The target is a serine-threonine/tyrosine-protein kinase catalytic domain-containing protein from the BOP clade of grasses.

Target sequence: RSCSTKTCGYMSPEYVLKGVFSVKSDVYSFGVLLLETVSGSKISSVHLKADFSSIIAYAWSLWKDGNTKDFVDSSIVGSFSLNETLRCIHIGLLCVQGSPNARPLVSSIVSFLEN

Starting minibinder: QAFFIPPNLKYGLAFVETKNNVSIYDKNMKTLAAISKPGDKSFTAAEKLKALFKLLRLMAKIEEELDEEEPFKYRPISDKHKKWFAKIEKLAQ

Structure prediction before any mutation:
Amino acid sequence: RSCSTKTCGYMSPEYVLKGVFSVKSDVYSFGVLLLETVSGSKISSVHLKADFSSIIAYAWSLWKDGNTKDFVDSSIVGSFSLNETLRCIHIGLLCVQGSPNARPLVSSIVSFLEN
Amino acid sequence: QAFFIPPNLKYGLAFVETKNNVSIYDKNMKTLAAISKPGDKSFTAAEKLKALFKLLRLMAKIEEELDEEEPFKYRPISDKHKKWFAKIEKLAQ
Repeated sequence: RSCSTKTCGYMSPEYVLKGVFSVKSDVYSFGVLLLETVSGSKISSVHLKADFSSIIAYAWSLWKDGNTKDFVDSSIVGSFSLNETLRCIHIGLLCVQGSPNARPLVSSIVSFLEN
Repeated sequence: QAFFIPPNLKYGLAFVETKNNVSIYDKNMKTLAAISKPGDKSFTAAEKLKALFKLLRLMAKIEEELDEEEPFKYRPISDKHKKWFAKIEKLAQ
């Protein structure tokens, strides 16, 4: 088992630190990819090294401050409503929680995004 | 160079990062999705997000097949996982 800085961002904490995984590990990896995708070029300009701990903290601070436009890729803004975009960011943040039990089930994610 | 995220071999996915994309493979080494990284102009972030919604629905189908306790069960990394990774690494190149 080896980890590079590029791949470690997608690996769940329990995999990296304890060498264990679960279905919730896939939820974590999905959450990372979701946040990265919504941010697109914006995340590259803020965090060139792909240190995802910093990206999570950055997304969370922007969410709390109401400054989500600074996080969101311009193509997302043009293609999705603000409400849809906020749901994606919120779900992404829930998925990347450190505790696997705190992460939502996939069925809950689908229900949340479709409503 | 390929980078690996371990799958749950029975019900999980491998998230494999290469230079240009993140490819998602199922337990049978079949590609379910490929999401271009920011340096790839082939797809917009919006198009990539729509692909993630399709991946999410596939993940939901996998979850439906699991016992209710399965999402809370932890599994160690095994030699079978390492062999599976080696095969996926070759496919991702």

Every structure and binding effect described here is computed, not measured.

Trial 1 is p.Leu55Asn, in the binder's first helix, where the leucine only grazes target Phe30. Predicted affinity decreases, so the starting design remains the parent sequence. Asn55 makes no lasting contact, and a polar amide is probably a poor neighbour for an aromatic ring.

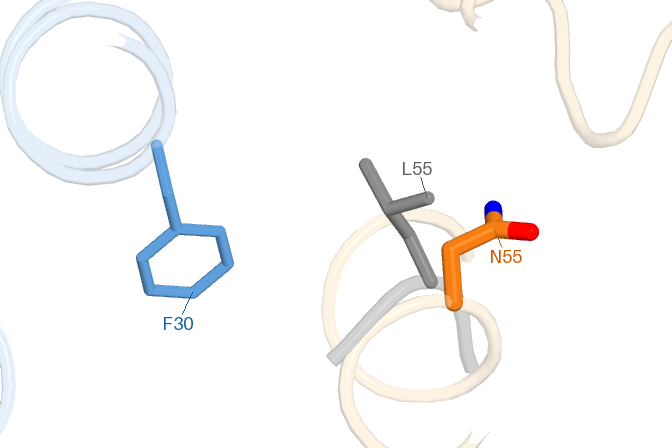
p.Leu55Asn beside target Phe30, with the old side chain gray, the new one orange and the target blue. Only one of the repeated predictions is pictured each time, with dashes for its possible hydrogen bonds; the discussion ignores those that don't recur across predictions.

Trial 2 combines p.Leu13Lys/p.Arg75Gly/p.Phe85His. Strand residue Leu13 makes a backbone hydrogen bond to target Asp26, loop residue Arg75 pairs its backbone with target Phe21 and packs against it, and Phe85 in the second helix brushes target Tyr15. The variant is less likely to bind, by the model. The pose shifts and all three positions lose contact. Glycine may leave the loop too flexible to hold its pairing, though the mutations cannot be judged separately.

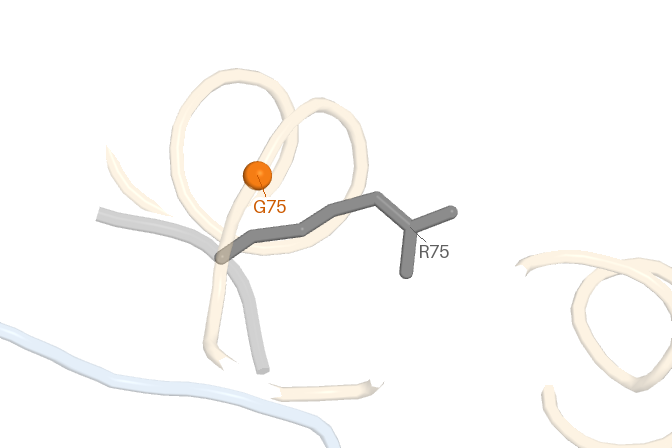
p.Arg75Gly, with the old binder overlaid on the new pose and no target residue near enough to draw.

Trial 3, p.Pro38Ala/p.Pro71Ala, replaces two loop prolines. Pro38 lies lightly against target Gly40, while Pro71 rests on target Val23 and Leu105. The pair is predicted to be neutral and is not kept. Ala38 touches nothing steadily, and Ala71 trades the ring's packing for a backbone hydrogen bond with Val23. Binder Phe72 also settles onto target Lys24 and Leu105, which may compensate.

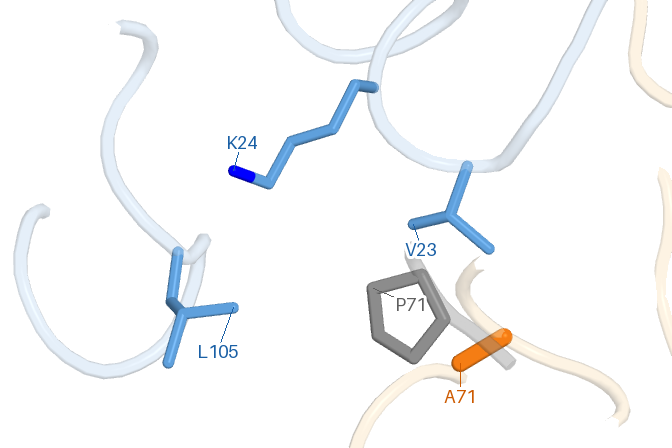
p.Pro71Ala with target Val23, Lys24 and Leu105.

Trial 4 is p.Pro7Asp/p.Leu13Gln/p.Leu49Tyr. Loop residue Pro7 has no stable contact, Leu13 bonds to target Asp26, and Leu49 in the first helix sits among target Val38, Ile76, Phe80 and Cys88. The result is expected to be a weaker binder. Asp7 and Gln13 make no contact. Tyr49 reaches target Thr37 but loses Cys88, and binder residues 45 and 46 lose their backbone bonds to target Ser75. Tyrosine may be too bulky for this hydrophobic pocket.

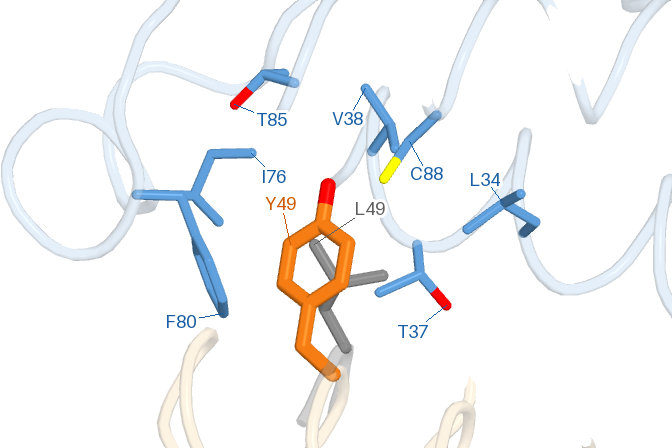
p.Leu49Tyr among target Thr37, Val38, Ile76, Phe80 and Cys88.

Trial 5 makes one mutation, p.Phe3Tyr, at a loop residue that just reaches target Thr7. It is predicted to be harmless, but the parent sequence stays. Tyr3 spreads over target Thr7, Cys8, Tyr10 and Met11, so a wider footprint need not improve the prediction.

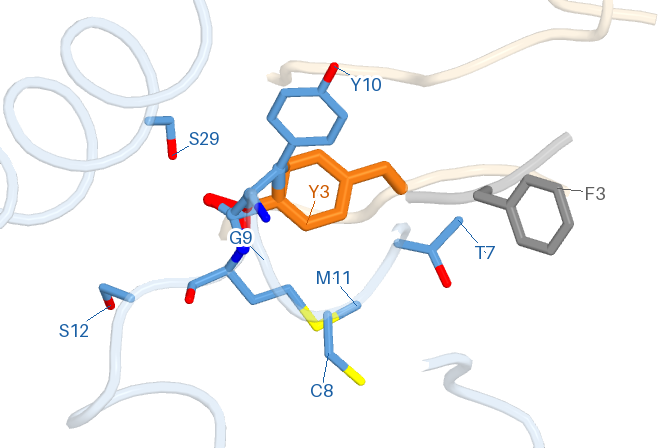
p.Phe3Tyr near target Thr7, Cys8, Tyr10 and Met11.

In trial 6, p.Leu13Lys/p.Lys50Tyr/p.Leu66Trp, the outgoing residues are Leu13 with its bond to target Asp26, helical Lys50 lying on target Phe80, and loop residue Leu66 at the edge of target Val23. Predicted affinity decreases sharply. Trp66 does pack against Val23, but Lys13 and Tyr50 are disengaged, and binder Glu17 and Val22 leave target Tyr10. Each replacement of Leu13 so far has lost the Asp26 bond, perhaps by disturbing the strand, although always alongside other mutations.

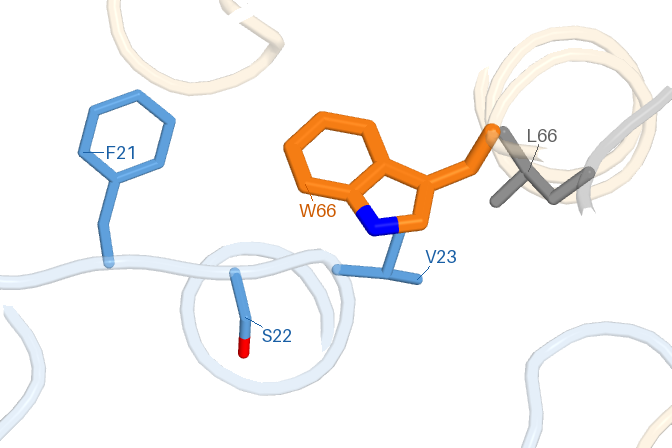
p.Leu66Trp with target Phe21, Ser22 and Val23.

Trial 7 tests p.Ala46Leu/p.Lys50His/p.Glu70Gln. Ala46, early in the first helix, nestles against target Ser75 and bonds to it through the backbone. Lys50 covers target Phe80, and loop residue Glu70 skims target Val23. The combination is predicted to be deleterious. Leu46 lies on target Ser79 and Phe80 instead, the backbone bonds from binder residues 45 and 46 to Ser75 disappear, and His50 and Gln70 hold nothing. A small residue at 46 plausibly lets the helix come close enough to form those bonds.

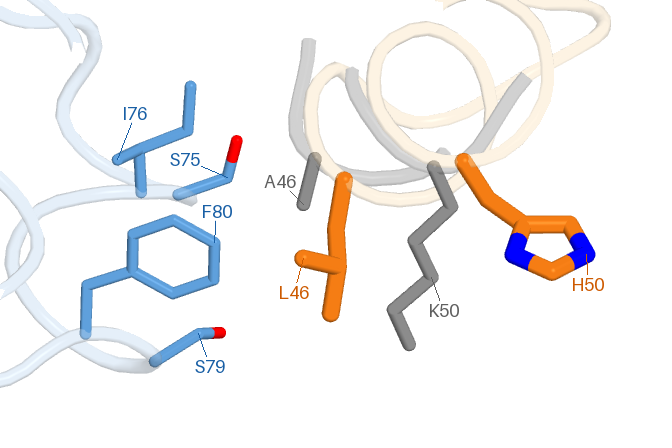
p.Ala46Leu/p.Lys50His with target Ser75, Ile76, Ser79 and Phe80.

Trial 8 is p.Glu17Ile/p.Glu63Ser/p.Lys73His. Strand residue Glu17 packs against target Lys6 and Tyr10 and bonds to the Thr7 backbone. Helical Glu63 rests on target Leu105 and Val106 and hydrogen-bonds to Val106 and Ser107, while loop residue Lys73 is marginally in touch with target Phe21 and Ser22. Predicted affinity is essentially unchanged, and nothing is carried forward. Ile17 and Ser63 lose all those contacts, and His73 stays peripheral. Either the glutamates contribute less than their bonds suggest, or new packing by binder Phe3, Phe4 and Phe72 offsets the loss.

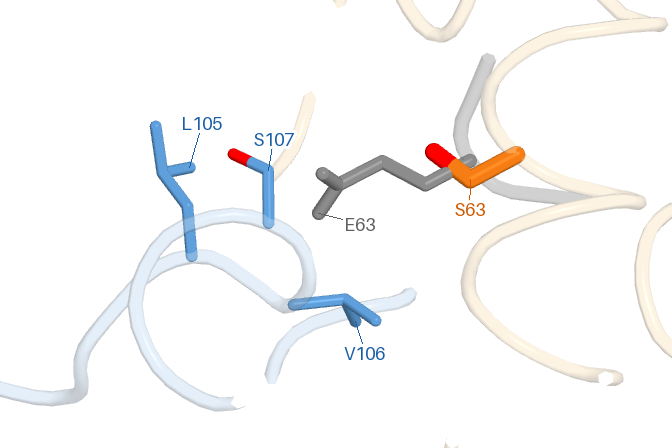
p.Glu63Ser with target Leu105, Val106 and Ser107.

Trial 9 brings p.Ile24Phe/p.Phe53Leu/p.Lys73Glu. Ile24, in the second strand, grazes target Leu33, helical Phe53 lies against target Phe80, Cys88 and Leu113, and Lys73 brushes target Phe21 and Ser22. This variant is about as likely to bind as the parent sequence, by the model, and is set aside. Phe24 makes no contact, Leu53 only just reaches Phe80 and Leu113, and Glu73 remains marginal. New contacts from binder Pro7 and Asn8 to target Phe21 and Ser22 may balance the smaller side chain at 53.

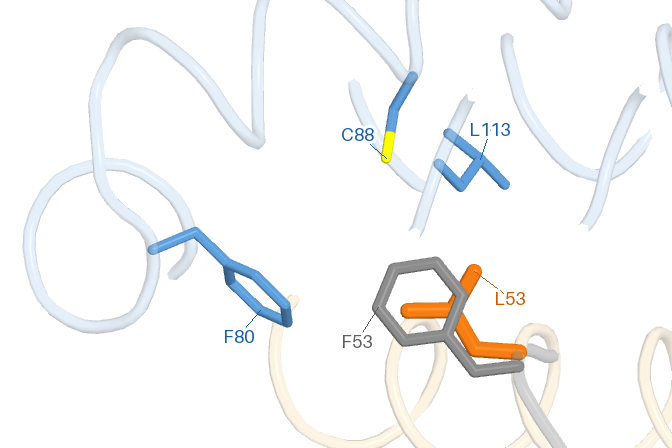
p.Phe53Leu with target Phe80, Cys88 and Leu113.

Trial 10, p.Leu56Gln/p.Ala60Pro, alters the first helix. Leu56 packs against target Phe30, Ile109 and Val110, and Ala60 lightly meets target Val106 and Val110. The pair is predicted to be very harmful. Gln56 still reaches Phe30 and Val110, swapping Ile109 for Leu113, and Pro60 packs against both valines, but binder Glu63 and Pro71 lose target Leu105. An amide on a greasy surface and a proline interrupting the helix's hydrogen bonds could each be responsible.

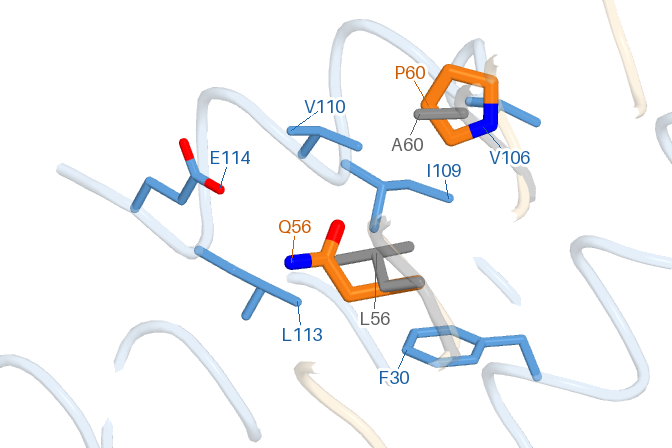
p.Leu56Gln/p.Ala60Pro with target Phe30, Val106, Ile109, Val110 and Leu113.

Trial 11 is p.Phe3His/p.Met59Leu. Phe3 grazes target Thr7, and Met59 in the first helix spans target Asp26, Phe30 and Val106. The variant is expected to be a weaker binder. His3 just reaches target Met11, and Leu59 keeps the methionine's partners, while binder Glu63 loses a bond to target Ser107. The contacts do not clearly explain the decline.

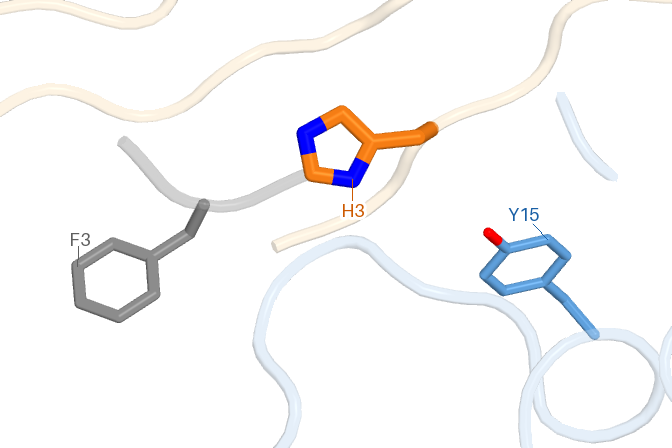
p.Phe3His near target Tyr15, with the old binder overlaid on the new pose.

Trial 12 tries p.Ile24Met, at the strand position that brushes target Leu33. Predicted affinity increases, and this becomes the parent sequence. Met24 itself has no stable target contact. Instead, binder His81 gains target Tyr15 and binder Phe85 gains target Thr7 and Met11, while binder Glu17 lets go of target Lys6 and Tyr10. The benefit is presumably indirect, perhaps through repacking within the binder.

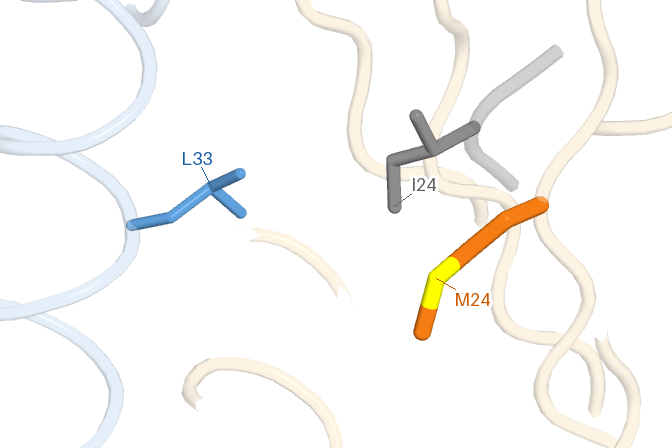
p.Ile24Met beside target Leu33.

Trial 13 is p.Tyr11Leu/p.Ala45Ser. Loop residue Tyr11 has no steady partner, whereas Ala45 in the first helix packs against target Asp73 and Ile76 and bonds through its backbone to target Ser75. The pair is predicted to be deleterious and is dropped. Leu11 remains unengaged, and Ser45 adds hydrogen bonds to Asp73 and the target's Thr37 backbone. However, the pose shifts, and binder Glu63, Pro71 and Tyr74 lose contacts, which may outweigh the local gain.

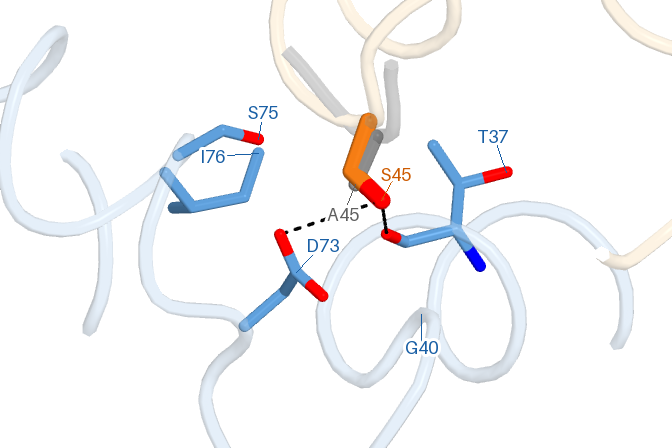
p.Ala45Ser with target Thr37, Asp73, Ser75 and Ile76.

Trial 14 changes three loop residues with p.Phe4Gln/p.Asn8Phe/p.Arg75Lys. In the current parent sequence, Phe4 skims target Tyr10 and Ser29, Asn8 rests on target Phe21 and Val23, and Arg75 pairs with the Phe21 backbone. The variant is more likely to bind, by the model, and takes over as the parent sequence. Gln4 makes no contact, Lys75 keeps the pairing and packs against Phe21, and Phe8 lies on target Asp26, Ser29 and Phe30. Binder Pro6, Leu9 and Lys10 gain contacts too. An aromatic anchor at 8 could be organizing this loop, though its effect is not isolated.

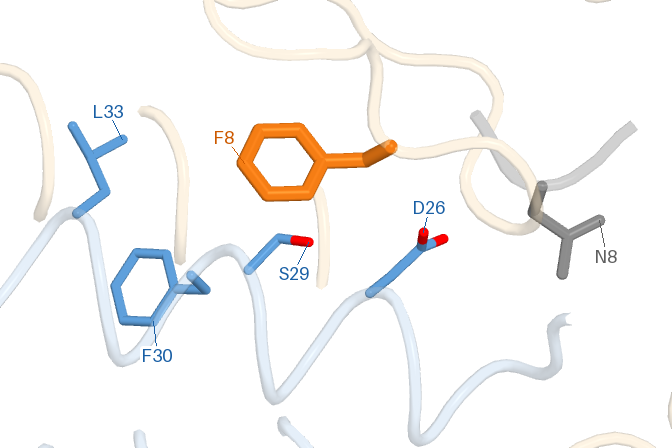
p.Asn8Phe with target Asp26, Ser29, Phe30 and Leu33, the old binder overlaid on the new pose.

Trial 15 is p.Phe8Lys/p.Tyr11Gln/p.Arg57Gln. Phe8 covers target Asp26, Ser29 and Phe30. Tyr11 now touches target Val23, Asp26 and Val106, with a backbone bond to Asp26, and helical Arg57 forms a salt bridge with target Glu114. The result is expected to be a much weaker binder. The pose shifts, Lys8 and Gln11 lose contact, and binder Pro6 and Leu9 lose their hold as well. Uncharged Gln57 cannot keep the salt bridge. The loop probably needs hydrophobic anchors, though the lost charge may also matter.

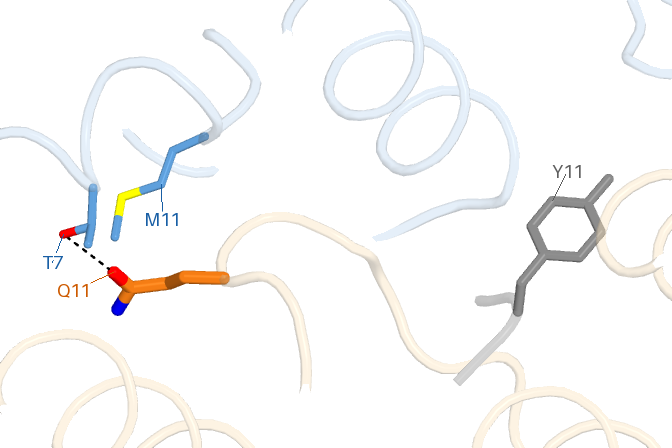
p.Tyr11Gln near target Thr7 and Met11, with the old binder overlaid on the new pose.

Trial 16 applies p.Tyr11Leu/p.Ala45Ser to the present parent sequence, where Tyr11 contacts target Val23, Asp26 and Val106, and Ala45 meets target Asp73, Ser75 and Ile76. The pair is predicted to be beneficial and is carried forward. Leu11 retains Val23 and Asp26, backbone bond included. Ser45 keeps alanine's contacts and adds a bond to the target's Thr37 backbone, and binder Pro71 gains backbone pairing with Val23. The reversal from trial 13 suggests that these mutations depend on context, perhaps because the loop around position 11 is now docked.

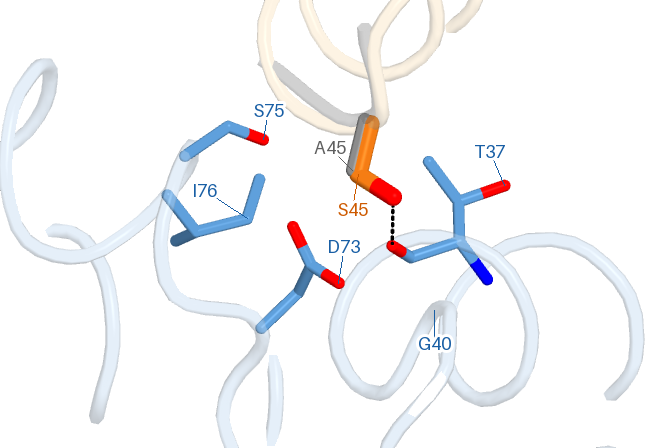
p.Ala45Ser among target Thr37, Gly40, Asp73, Ser75 and Ile76.

Trial 17 is p.Phe72Leu, at a loop residue that packs against target Lys24 and Leu105. Predicted affinity decreases steeply. Leu72 merely grazes target Ser22 and Pro100, the pose shifts, and binder Pro6, Phe8 and Leu9 lose contacts. Since this is the only mutation, the broad aromatic ring seems to brace the whole arrangement in a way leucine cannot.

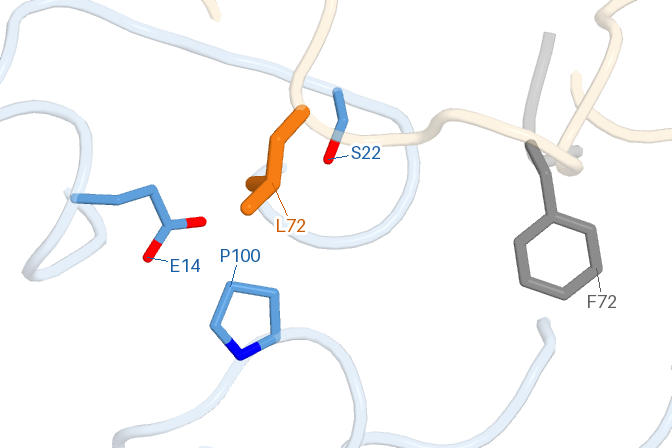
p.Phe72Leu near target Glu14, Ser22 and Pro100, with the old binder overlaid on the new pose.

Trial 18 combines p.Leu49Thr/p.Met59Phe/p.Lys75Arg. Leu49 fills the pocket of target Val38, Ile76, Phe80 and Cys88, Met59 spans target Asp26, Phe30 and Val106, and Lys75 pairs with and packs against target Phe21. The variant is far less likely to bind, by the model. Thr49 bonds to target Thr37 but keeps only Phe80 from the pocket. Phe59 gains target Val23 and Val27 while losing Phe30, and binder Phe72 leaves target Leu105. Arg75 matches lysine's contacts, so an underfilled pocket or a crowding ring is the likelier cause.

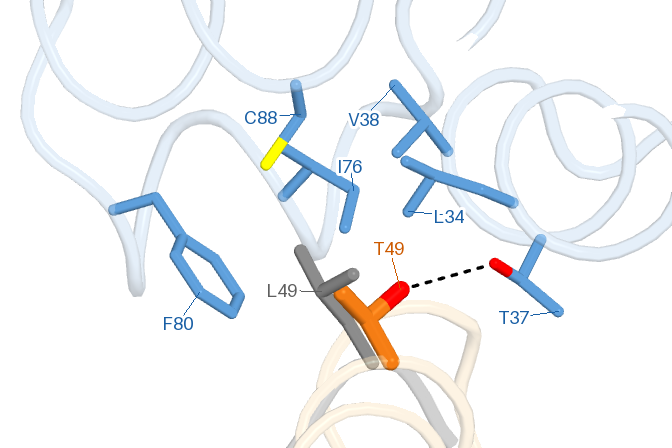
p.Leu49Thr with target Thr37, Val38, Ile76, Phe80 and Cys88.

The best design overall comes from trial 16 and carries p.Phe4Gln/p.Asn8Phe/p.Tyr11Leu/p.Ile24Met/p.Ala45Ser/p.Arg75Lys. It is expected to be a much stronger binder than the starting design, and its interface is modelled with confidence.

Final sequence: QAFQIPPFLKLGLAFVETKNNVSMYDKNMKTLAAISKPGDKSFTSAEKLKALFKLLRLMAKIEEELDEEEPFKYKPISDKHKKWFAKIEKLAQ

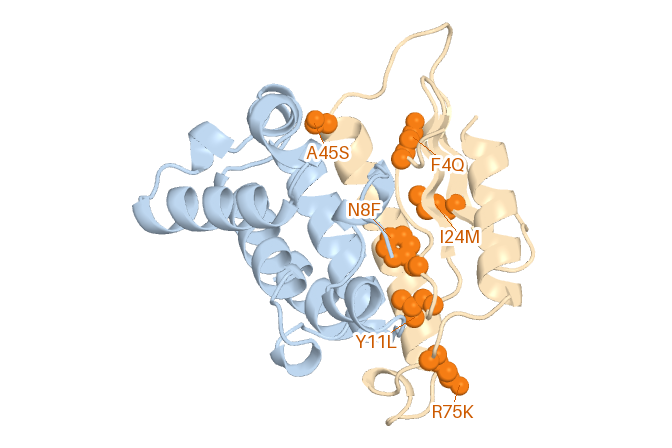
The final complex, with the target pale blue, the binder pale orange and the side chains that differ from the start as orange spheres.

For this target, the predictions favor a helix with a hydrophobic face. Binder Leu49 fills the pocket of target Val38, Ile76, Phe80 and Cys88, Leu52 covers target Leu33 and Leu34, and Leu55, Leu56 and Met59 surround target Phe30. Small residues at binder positions 45 and 46 suit the approach to target Ser75, and Arg57 complements target Glu114. Phe53 and Glu63 also sit in the interface, though each can be replaced in a combination predicted to be neutral.

In the binder's loops, the predictions favor Phe8 against target Phe30, a hydrophobic residue at 11, and backbone bonds from residues 9 to 11 to target Asp26. They also favor Phe72 against target Lys24 and Leu105, backbone pairing from positions 71, 75 and 77 to target Val23, Phe21 and Gly19, and methionine at 24, away from direct contact.

The clearest things to avoid are asparagine at binder position 55 and leucine at 72, each predicted to be harmful alone. Combined mutations also argue against polar residues at 8, 11 and 56, proline at 60, glycine at 75, bulk at 46, and tyrosine or threonine at 49. An added contact is not enough when the surrounding loops lose their grip, and a mutation disfavored in one parent sequence may be favored in another.